The target is a DUF7508 domain-containing protein from a Rhodospirillaceae bacterium, and the sequence shown may be one domain of it. The binder is a nanobody. Every structure and every binding outcome described here is computed; none is measured.

Target sequence: MSIRLDKPWIEFSKQSIDRLTGHLGVYQLANAGKEIIYIGVAGARSRFGLRGELQKWLELDDIATSFFRLEVTMAYKTRHAELLQIFLYDFKRLPLANKNLNVKSMGRLNVG

Starting binder sequence: EVQLVESGGGLVQAGGSLRLSCVASGITDPNLAMAWYRQPPGNERDWVATIIGSETDYADSVKGRFTVSRDNAKNTLYLQMNSLEPEDTATYYCWDYYDQIWGQGTLVTVSS

This is the structural model for those sequences.
Amino acid sequence: MSIRLDKPWIEFSKQSIDRLTGHLGVYQLANAGKEIIYIGVAGARSRFGLRGELQKWLELDDIATSFFRLEVTMAYKTRHAELLQIFLYDFKRLPLANKNLNVKSMGRLNVG
Amino acid sequence: EVQLVESGGGLVQAGGSLRLSCVASGITDPNLAMAWYRQPPGNERDWVATIIGSETDYADSVKGRFTVSRDNAKNTLYLQMNSLEPEDTATYYCWDYYDQIWGQGTLVTVSS
């Protein structure tokens, strides 16, 4: 039993992504060398689930993504944190895009 | 819903110290991945530090001077900043990786 996400990589393309279902879960983006560059989540606030989250990355096109893979899970919050923590343990750093966010596209200003 | 509120910013002399706080409300998982970012005047937001569970990672420019920590009982993320330099002048934001939400920021000004 593996706590790492070990599924085969899928080519990061509009065709592959548009065919996804809108399920919730976690995903990883990788560069051409299959090095993980981002670990993300499609949770309660993801209007179109995993498909919608990956479609947003297609529009950004700012981190040279070549592959993705995903895991459908209702435990997406816990799984997302787990995958980030495992990567940090393994590589002693976060994935590049988890540090160098495109703040205009990825986050919202919190009112409060 | 999640809300993040930063505080503790102000004017400090070079070489001084300051502790920032980020109070998170609406969070039910104390092991959430959270981070500090900063935005110098006229520049993009830069990553400063991340904490996930007990694991931490720091930008090279702040290693040895800044320490990120959290108090789960208070749902509060801290950034202890020591040996401050004028280049540390910025608005500091906390970030929630899961909810992808920023706080409103707290201004730190380091005078020479």

The site on the target is mostly helical. Leu84, Leu88 and Ala81 offer a greasy strip, with Gln85 and Tyr89 alongside. Around it lie positive charges: Arg45, Lys77, Arg93 and Lys99. In the starting model, the binder's Ile52, Glu55 and Asp57 lie against the helix, while its Tyr97, Tyr98 and Asp99 reach Asn98, Lys77 and Arg45.

### Thr50Tyr and Asp99Gln

Do Thr50Tyr and Asp99Gln together make this binder stickier to the target?

No, less sticky, by prediction. In the starting design, Thr50 rests on the target's Leu94, and Asp99 holds Arg45 through a salt bridge and a backbone hydrogen bond. The variant has no reliably modelled placement, so its new contacts can't be read. Glutamine carries no charge, so a lost salt bridge may contribute, but the two mutations aren't separated. The starting design stays the best design so far.

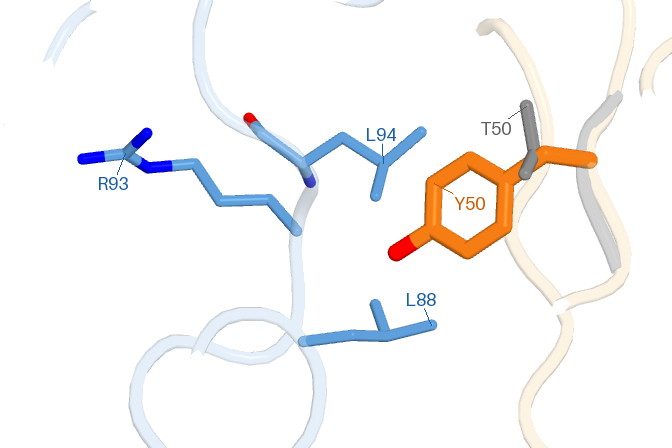
Close-up of Thr50Tyr near target residues Leu88, Arg93 and Leu94, with the old side chain gray, the new one orange and the target's residues blue. Only one of the repeated predictions is pictured each time, with dashes for its possible hydrogen bonds; the description keeps to bonds found in a majority of the models.

### Asp57Tyr

Would you be so kind as to tell me whether the Asp57Tyr variant binds the target more tightly or more loosely than the best design so far?

Neither; it is predicted to bind about as well. Asp57 touches Leu88 and Arg93, and its side chain hydrogen-bonds to the backbone of Leu94. Tyr57 keeps only Leu88. Elsewhere, the binder's Asn31 and Leu32 gain contacts with Lys77, Thr78 and Ala81, while Tyr37, Thr50 and Glu55 lose theirs. These gains and losses may roughly cancel. The mutation is not kept.

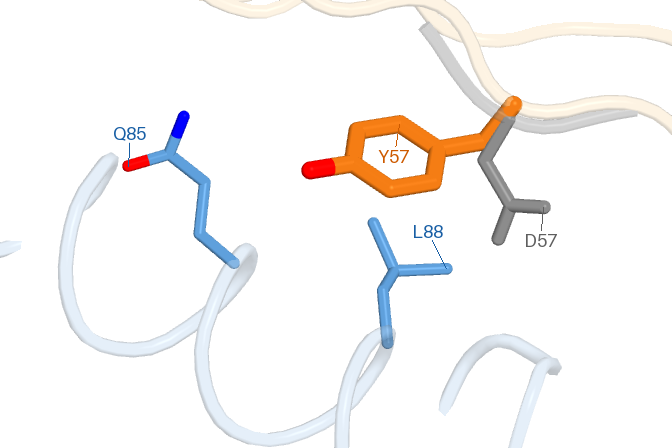
Close-up of Asp57Tyr with target residues Gln85 and Leu88.

### Ile52Thr and Asp99Pro

What do Ile52Thr and Asp99Pro do to the strength of the complex?

They weaken it greatly, according to the prediction. Ile52 sits against Leu84, Gln85 and Leu88, and Asp99 pairs with Arg45. The variant's own pose is too uncertain to interpret. Threonine is more polar than isoleucine and proline has no charge, so both anchors may suffer, though their shares are unknown. The best design so far is unchanged.

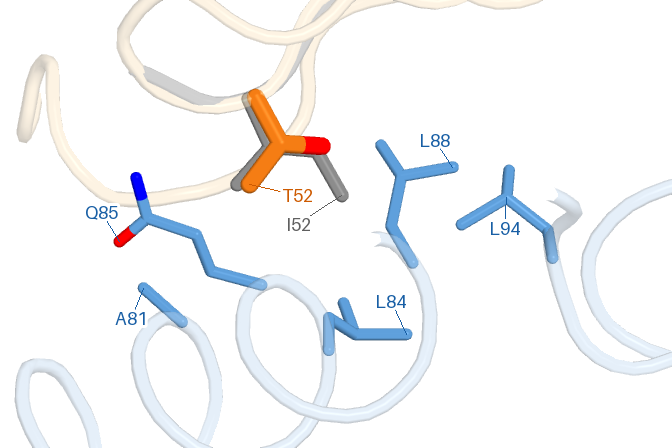
Close-up of Ile52Thr with target residues Ala81, Leu84, Gln85, Leu88 and Leu94.

### Tyr98Met and Asp99Trp

We would like to know, if possible, whether the Tyr98Met, Asp99Trp variant should be considered a downgrade from the best design so far.

No, it is essentially a lateral move in the predictions. Tyr98 covers Val41, Tyr76 and Lys77; Met98 covers only Lys77. Asp99 gives up its salt bridge, but Trp99 lies against Arg45 and Lys77. Perhaps the large aromatic surface makes up for the missing charge. Neither mutation is carried forward.

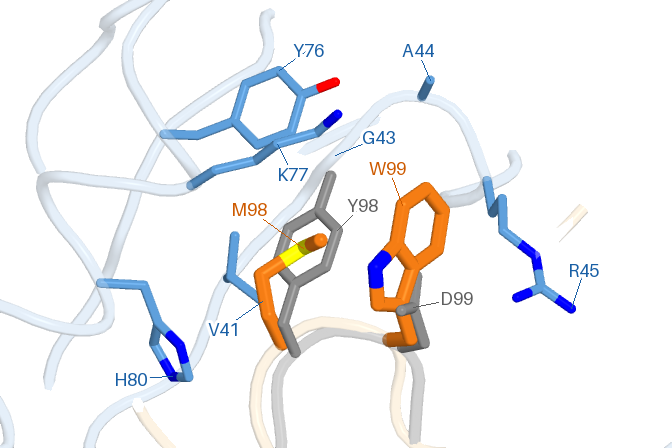
Close-up of Tyr98Met and Asp99Trp with target residues including Val41, Arg45, Tyr76 and Lys77.

### Glu55Trp

If you tried Glu55Trp in the binder, what outcome for binding would you anticipate?

Essentially no change is predicted. Glu55 rests on Leu88, whereas Trp55 only grazes Gln85 and Tyr89. The binder's Asp29 and Asn31 gain hydrogen bonds to Lys77, but Asp57 and Tyr97 lose theirs to the backbones of Leu94 and Asn98. Tryptophan's bulk may keep it from settling closely here. Glu55 stays.

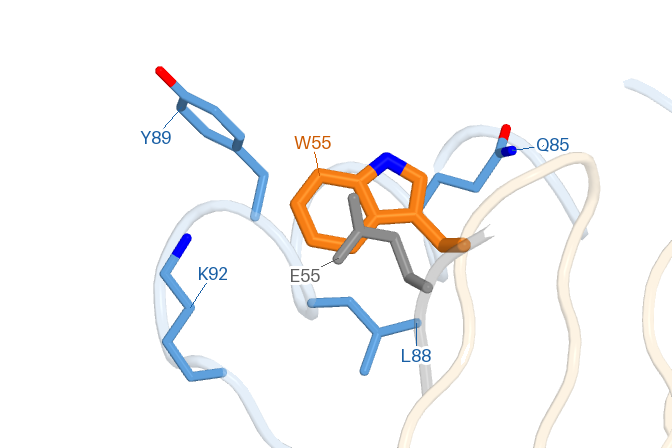
Close-up of Glu55Trp with target residues Gln85, Leu88, Tyr89 and Lys92.

### Asn31Gln and Ile52Leu

Answer with up, down, or flat: how does the Asn31Gln, Ile52Leu variant affect binding?

Down, the prediction says. Asn31 makes only slight contact with Ala81, while Ile52 fits against Leu84, Gln85 and Leu88. Both replacements are chemically mild, and the variant lacks a dependable pose, so the contacts don't explain the drop. The best design so far stands.

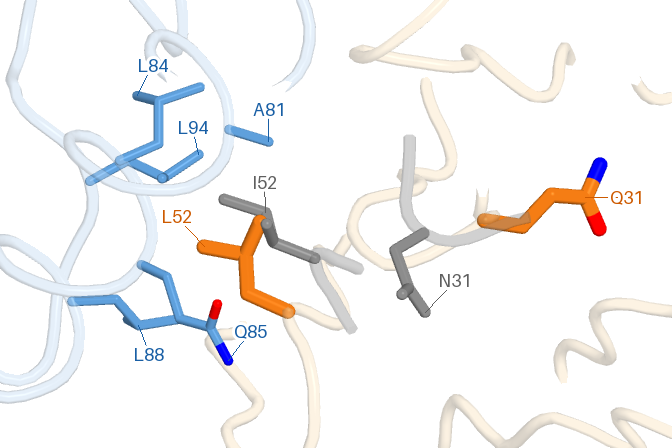
Close-up of Asn31Gln and Ile52Leu with target residues Ala81, Leu84, Gln85, Leu88 and Leu94.

### Tyr98Trp and Asp99Ala

Do Tyr98Trp and Asp99Ala make this binder stickier to the target?

No, far less sticky, by prediction. Tyr98 starts out against Val41, Tyr76 and Lys77, and Asp99 holds Arg45. No trustworthy placement is available for the new pair. Alanine offers Arg45 neither a charge nor much surface, which may matter, but Tyr98Trp could share the blame. Both mutations are dropped.

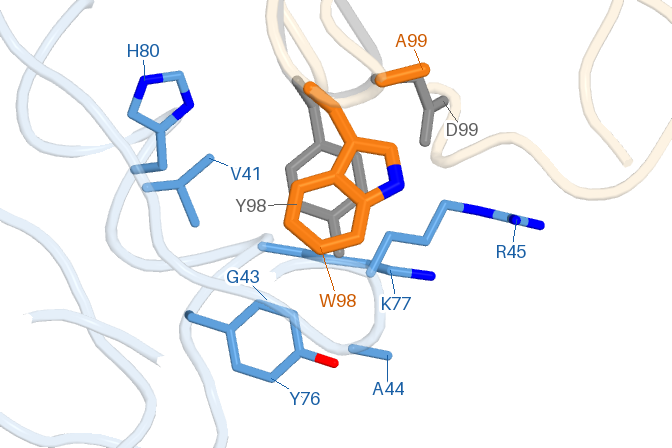
Close-up of Tyr98Trp and Asp99Ala with target residues including Val41, Arg45, Tyr76 and Lys77.

### Asp57Tyr and Asp99Glu

Would you be so kind as to tell me whether the Asp57Tyr, Asp99Glu variant binds more tightly or more loosely than the best design so far?

Neither; the predicted binding is about equal. Tyr57 again keeps Leu88 but loses Arg93 and the hydrogen bond to Leu94's backbone. Glu99 still forms a salt bridge with Arg45, as expected when one acid replaces another, though the backbone hydrogen bond there is gone. Neither mutation is adopted.

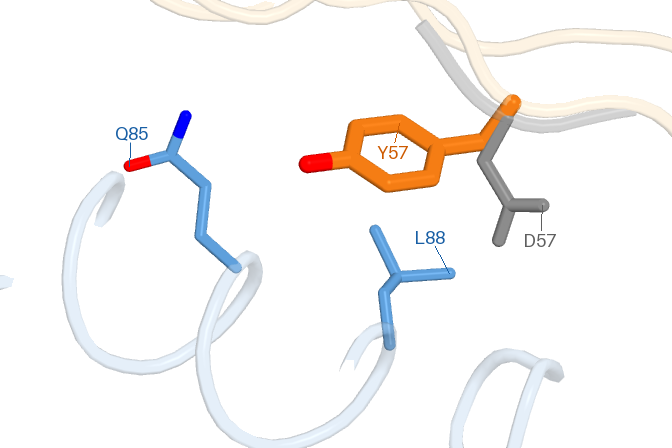
Close-up of Asp57Tyr with target residues Gln85 and Leu88.

### Glu55Leu

What does Glu55Leu do to the strength of the complex?

It strengthens it, the prediction suggests. Glu55 touches Leu88; Leu55 instead lies against Gln85 and Tyr89. Tyr97 also gains contact with Leu84, though it and Asp57 lose hydrogen bonds to the target's backbone. A nonpolar side chain of moderate size may suit this surface better than charged glutamate or bulky tryptophan. Glu55Leu is carried forward into the best design so far.

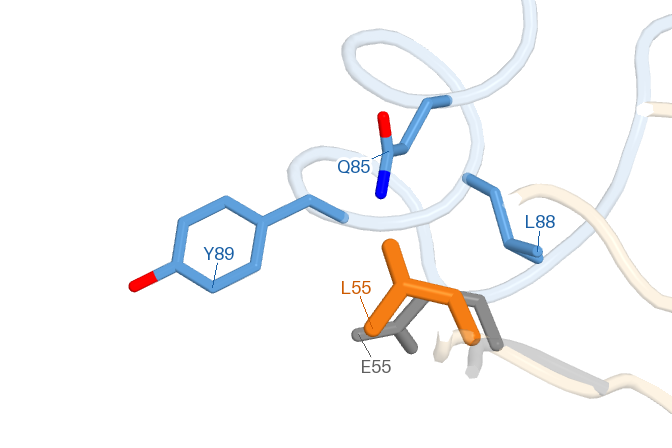
Close-up of Glu55Leu with target residues Gln85, Leu88 and Tyr89.

### Tyr97Phe

We would like to know, if possible, whether the Tyr97Phe variant should be considered a downgrade from the best design so far.

Yes, a downgrade, as predicted. Tyr97 lies on Leu84 and Leu94; Phe97 keeps Leu84 and swaps Leu94 for Asn98. The binder's Ile101 also loses Arg108. Phenylalanine lacks tyrosine's hydroxyl, and that lost polarity may hurt, but the contacts show no hydroxyl bond being broken. Tyr97 is retained.

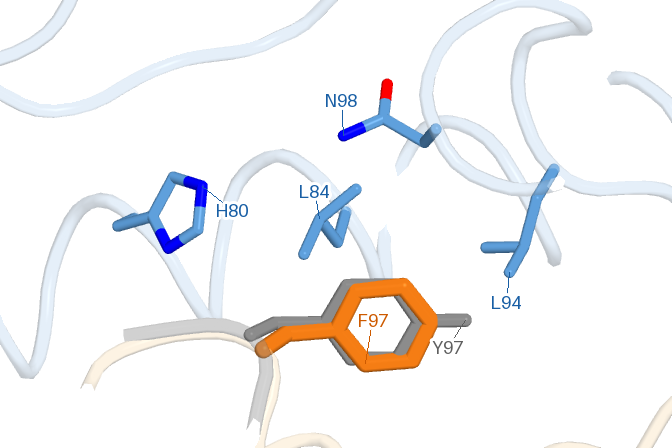
Close-up of Tyr97Phe with target residues His80, Leu84, Leu94 and Asn98.

### Asn31Asp and Gly53Ser

If you tried Asn31Asp and Gly53Ser in the binder, what outcome for binding would you anticipate?

Essentially no change, on the model's account. Asn31 hydrogen-bonds to Lys77 and rests on it; Asp31 forms a salt bridge with the same lysine. Position 53 makes only slight contact with Gln85 either way. One polar link to Lys77 may simply replace another. The best design so far keeps Asn31 and Gly53.

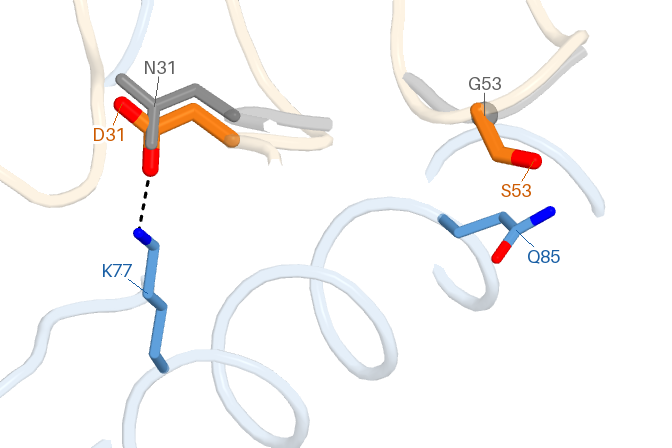
Close-up of Asn31Asp and Gly53Ser with target residues Lys77 and Gln85.

### Asp57Glu and Gln100Arg

Answer with up, down, or flat: how does the Asp57Glu, Gln100Arg variant affect binding?

Up, by prediction. Asp57 now touches only Leu88. Glu57 touches Leu88 and Arg93, hydrogen-bonds to Leu94's backbone and adds a salt bridge with Lys99. Residue 100 has only light contacts before and after, though arginine's now include Glu53. Glutamate's extra length may help it reach Lys99, but the pair isn't separated. Both mutations are carried forward.

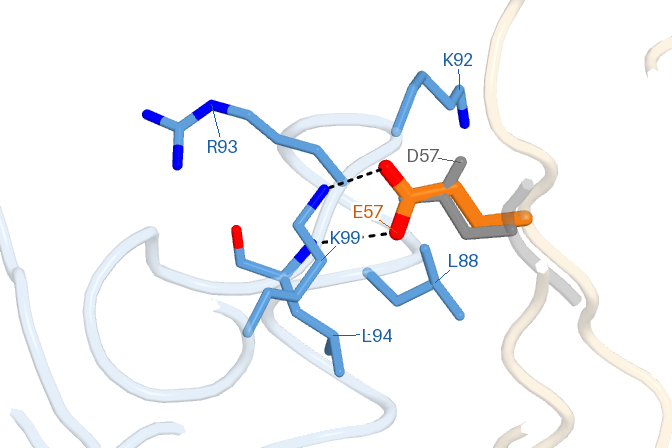
Close-up of Asp57Glu with target residues Leu88, Lys92, Arg93, Leu94 and Lys99.

### Ile52Val and Tyr98Ala

Do Ile52Val and Tyr98Ala make this binder stickier to the target?

Yes, stickier, the prediction says. Val52 keeps Leu84 and Gln85, trading Leu88 for Ala81. Ala98 keeps Lys77 but gives up Val41 and Tyr76. Around them, Asp29 gains a hydrogen bond to Thr78, Tyr97 one to Asn98's backbone, and Asp99 a salt bridge with Lys77. Smaller side chains may give these neighbours room, but which mutation matters more is unknown. Both are carried forward.

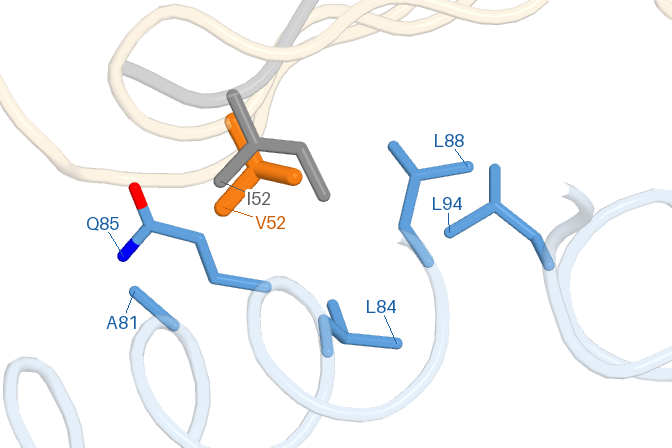
Close-up of Ile52Val with target residues Ala81, Leu84, Gln85, Leu88 and Leu94.

### Ser54Arg and Thr56Phe

Would you be so kind as to tell me whether the Ser54Arg, Thr56Phe variant binds more tightly or more loosely than the best design so far?

Neither; about the same binding is predicted. Residue 54 only brushes Gln85, and residue 56 only brushes Leu88, before and after. Both positions probably sit too far to the side for the added size to count. Neither mutation is kept.

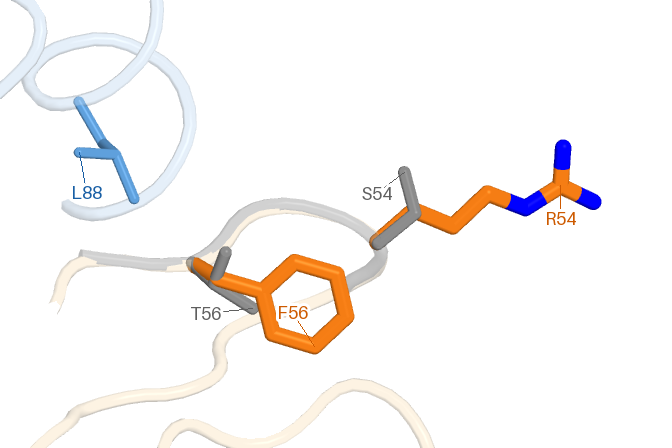
Close-up of Ser54Arg and Thr56Phe with target residue Leu88.

### Gly53Asn and Tyr97Ser

What do Gly53Asn and Tyr97Ser do to the strength of the complex?

They weaken it severely, in the model's estimate. Asn53 actually gains a hydrogen bond to Gln85. Tyr97, however, covers Leu84 and Asn98 and hydrogen-bonds to Asn98's backbone, while Ser97 merely grazes Val41 and His80. Losing the large aromatic ring is a likely cause, though the mutations were made together. The best design so far remains.

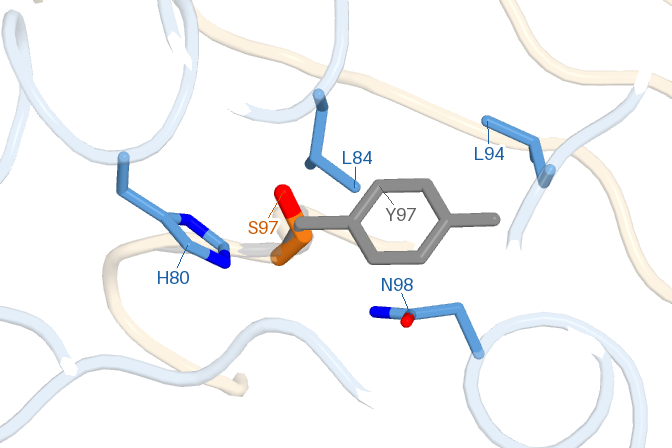
Close-up of Tyr97Ser with target residues His80, Leu84, Leu94 and Asn98.

### Val52Tyr and Asp99Leu

We would like to know, if possible, whether the Val52Tyr, Asp99Leu variant should be considered a downgrade from the best design so far.

Yes, a large downgrade, by prediction. Val52 fits against Ala81, Leu84 and Gln85; Asp99 pairs with Lys77 and hydrogen-bonds to Arg45 through its backbone. The variant's placement is too doubtful to read. Tyrosine is much larger than valine, and leucine has no charge for Lys77, so either could be at fault. Neither is carried forward.

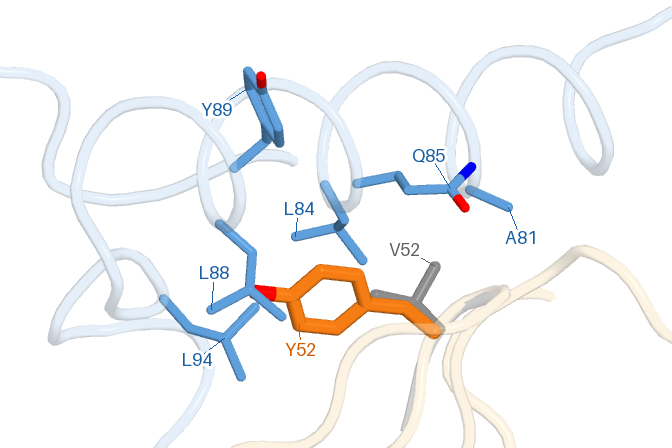
Close-up of Val52Tyr with target residues including Ala81, Leu84, Gln85 and Leu88.

### Leu32Phe and Leu55Ile

If you tried Leu32Phe and Leu55Ile in the binder, what outcome for binding would you anticipate?

A decline is predicted. Phe32 rests on Lys77 just as Leu32 does. Ile55 keeps Gln85 and Leu88 but loses Tyr89, and Asp29 loses its hydrogen bond to Thr78. Isoleucine's different shape may fit less well, but these modest changes explain the result only in part. Both leucines stay.

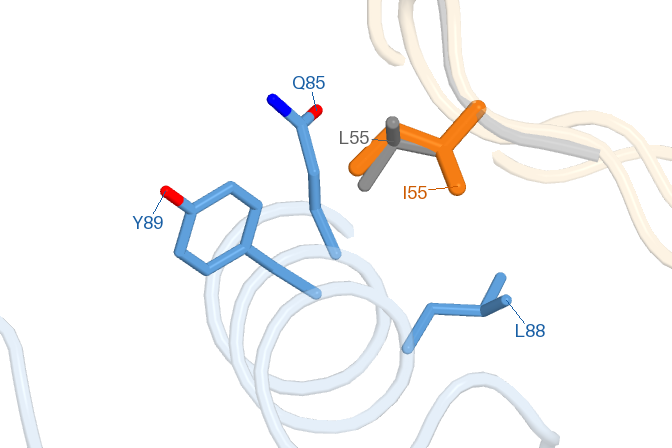
Close-up of Leu55Ile with target residues Gln85, Leu88 and Tyr89.

### What this target wants from a binder

The overall best is therefore the design carrying Glu55Leu, Asp57Glu, Gln100Arg, Ile52Val and Tyr98Ala, predicted to bind far better than the start.

Final binder sequence: EVQLVESGGGLVQAGGSLRLSCVASGITDPNLAMAWYRQPPGNERDWVATIVGSLTEYADSVKGRFTVSRDNAKNTLYLQMNSLEPEDTATYYCWDYADRIWGQGTLVTVSS

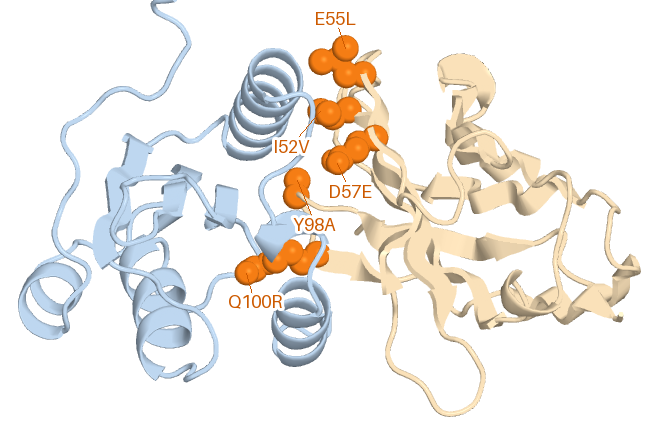
The whole final complex, with the target pale blue, the binder pale orange and the side chains that differ from the start as orange spheres.

The predictions favor a compact nonpolar side chain at binder position 52, against Ala81, Leu84 and Gln85. Valine appears in a winning pair; threonine, leucine and tyrosine each appear in losing pairs. At 55, leucine is the clearest gain, since it was tested alone; tryptophan adds nothing, and isoleucine sits in a losing pair.

Near the target's positive charges, acids do well. Glutamate at 57 can engage Lys99, although tyrosine there held level with aspartate. At 99, aspartate or glutamate can pair with Arg45 or Lys77. Glutamine, proline, alanine and leucine all appear there in losing pairs, while tryptophan held level alongside Tyr98Met.

Tyrosine is favored at 97: phenylalanine alone is worse, and serine, paired with Gly53Asn, is far worse. Position 98 accepts a small alanine. Arginine at 100 ends up pairing with Glu53 and hydrogen-bonding to Ser46, though it also sits near Lys56, a like charge. Positions 54 and 56 seem to offer little either way.

Above all, the predictions advise against bulk at 52, uncharged small side chains at 99 and loss of the tyrosine at 97. Lessons drawn from paired mutations remain tentative.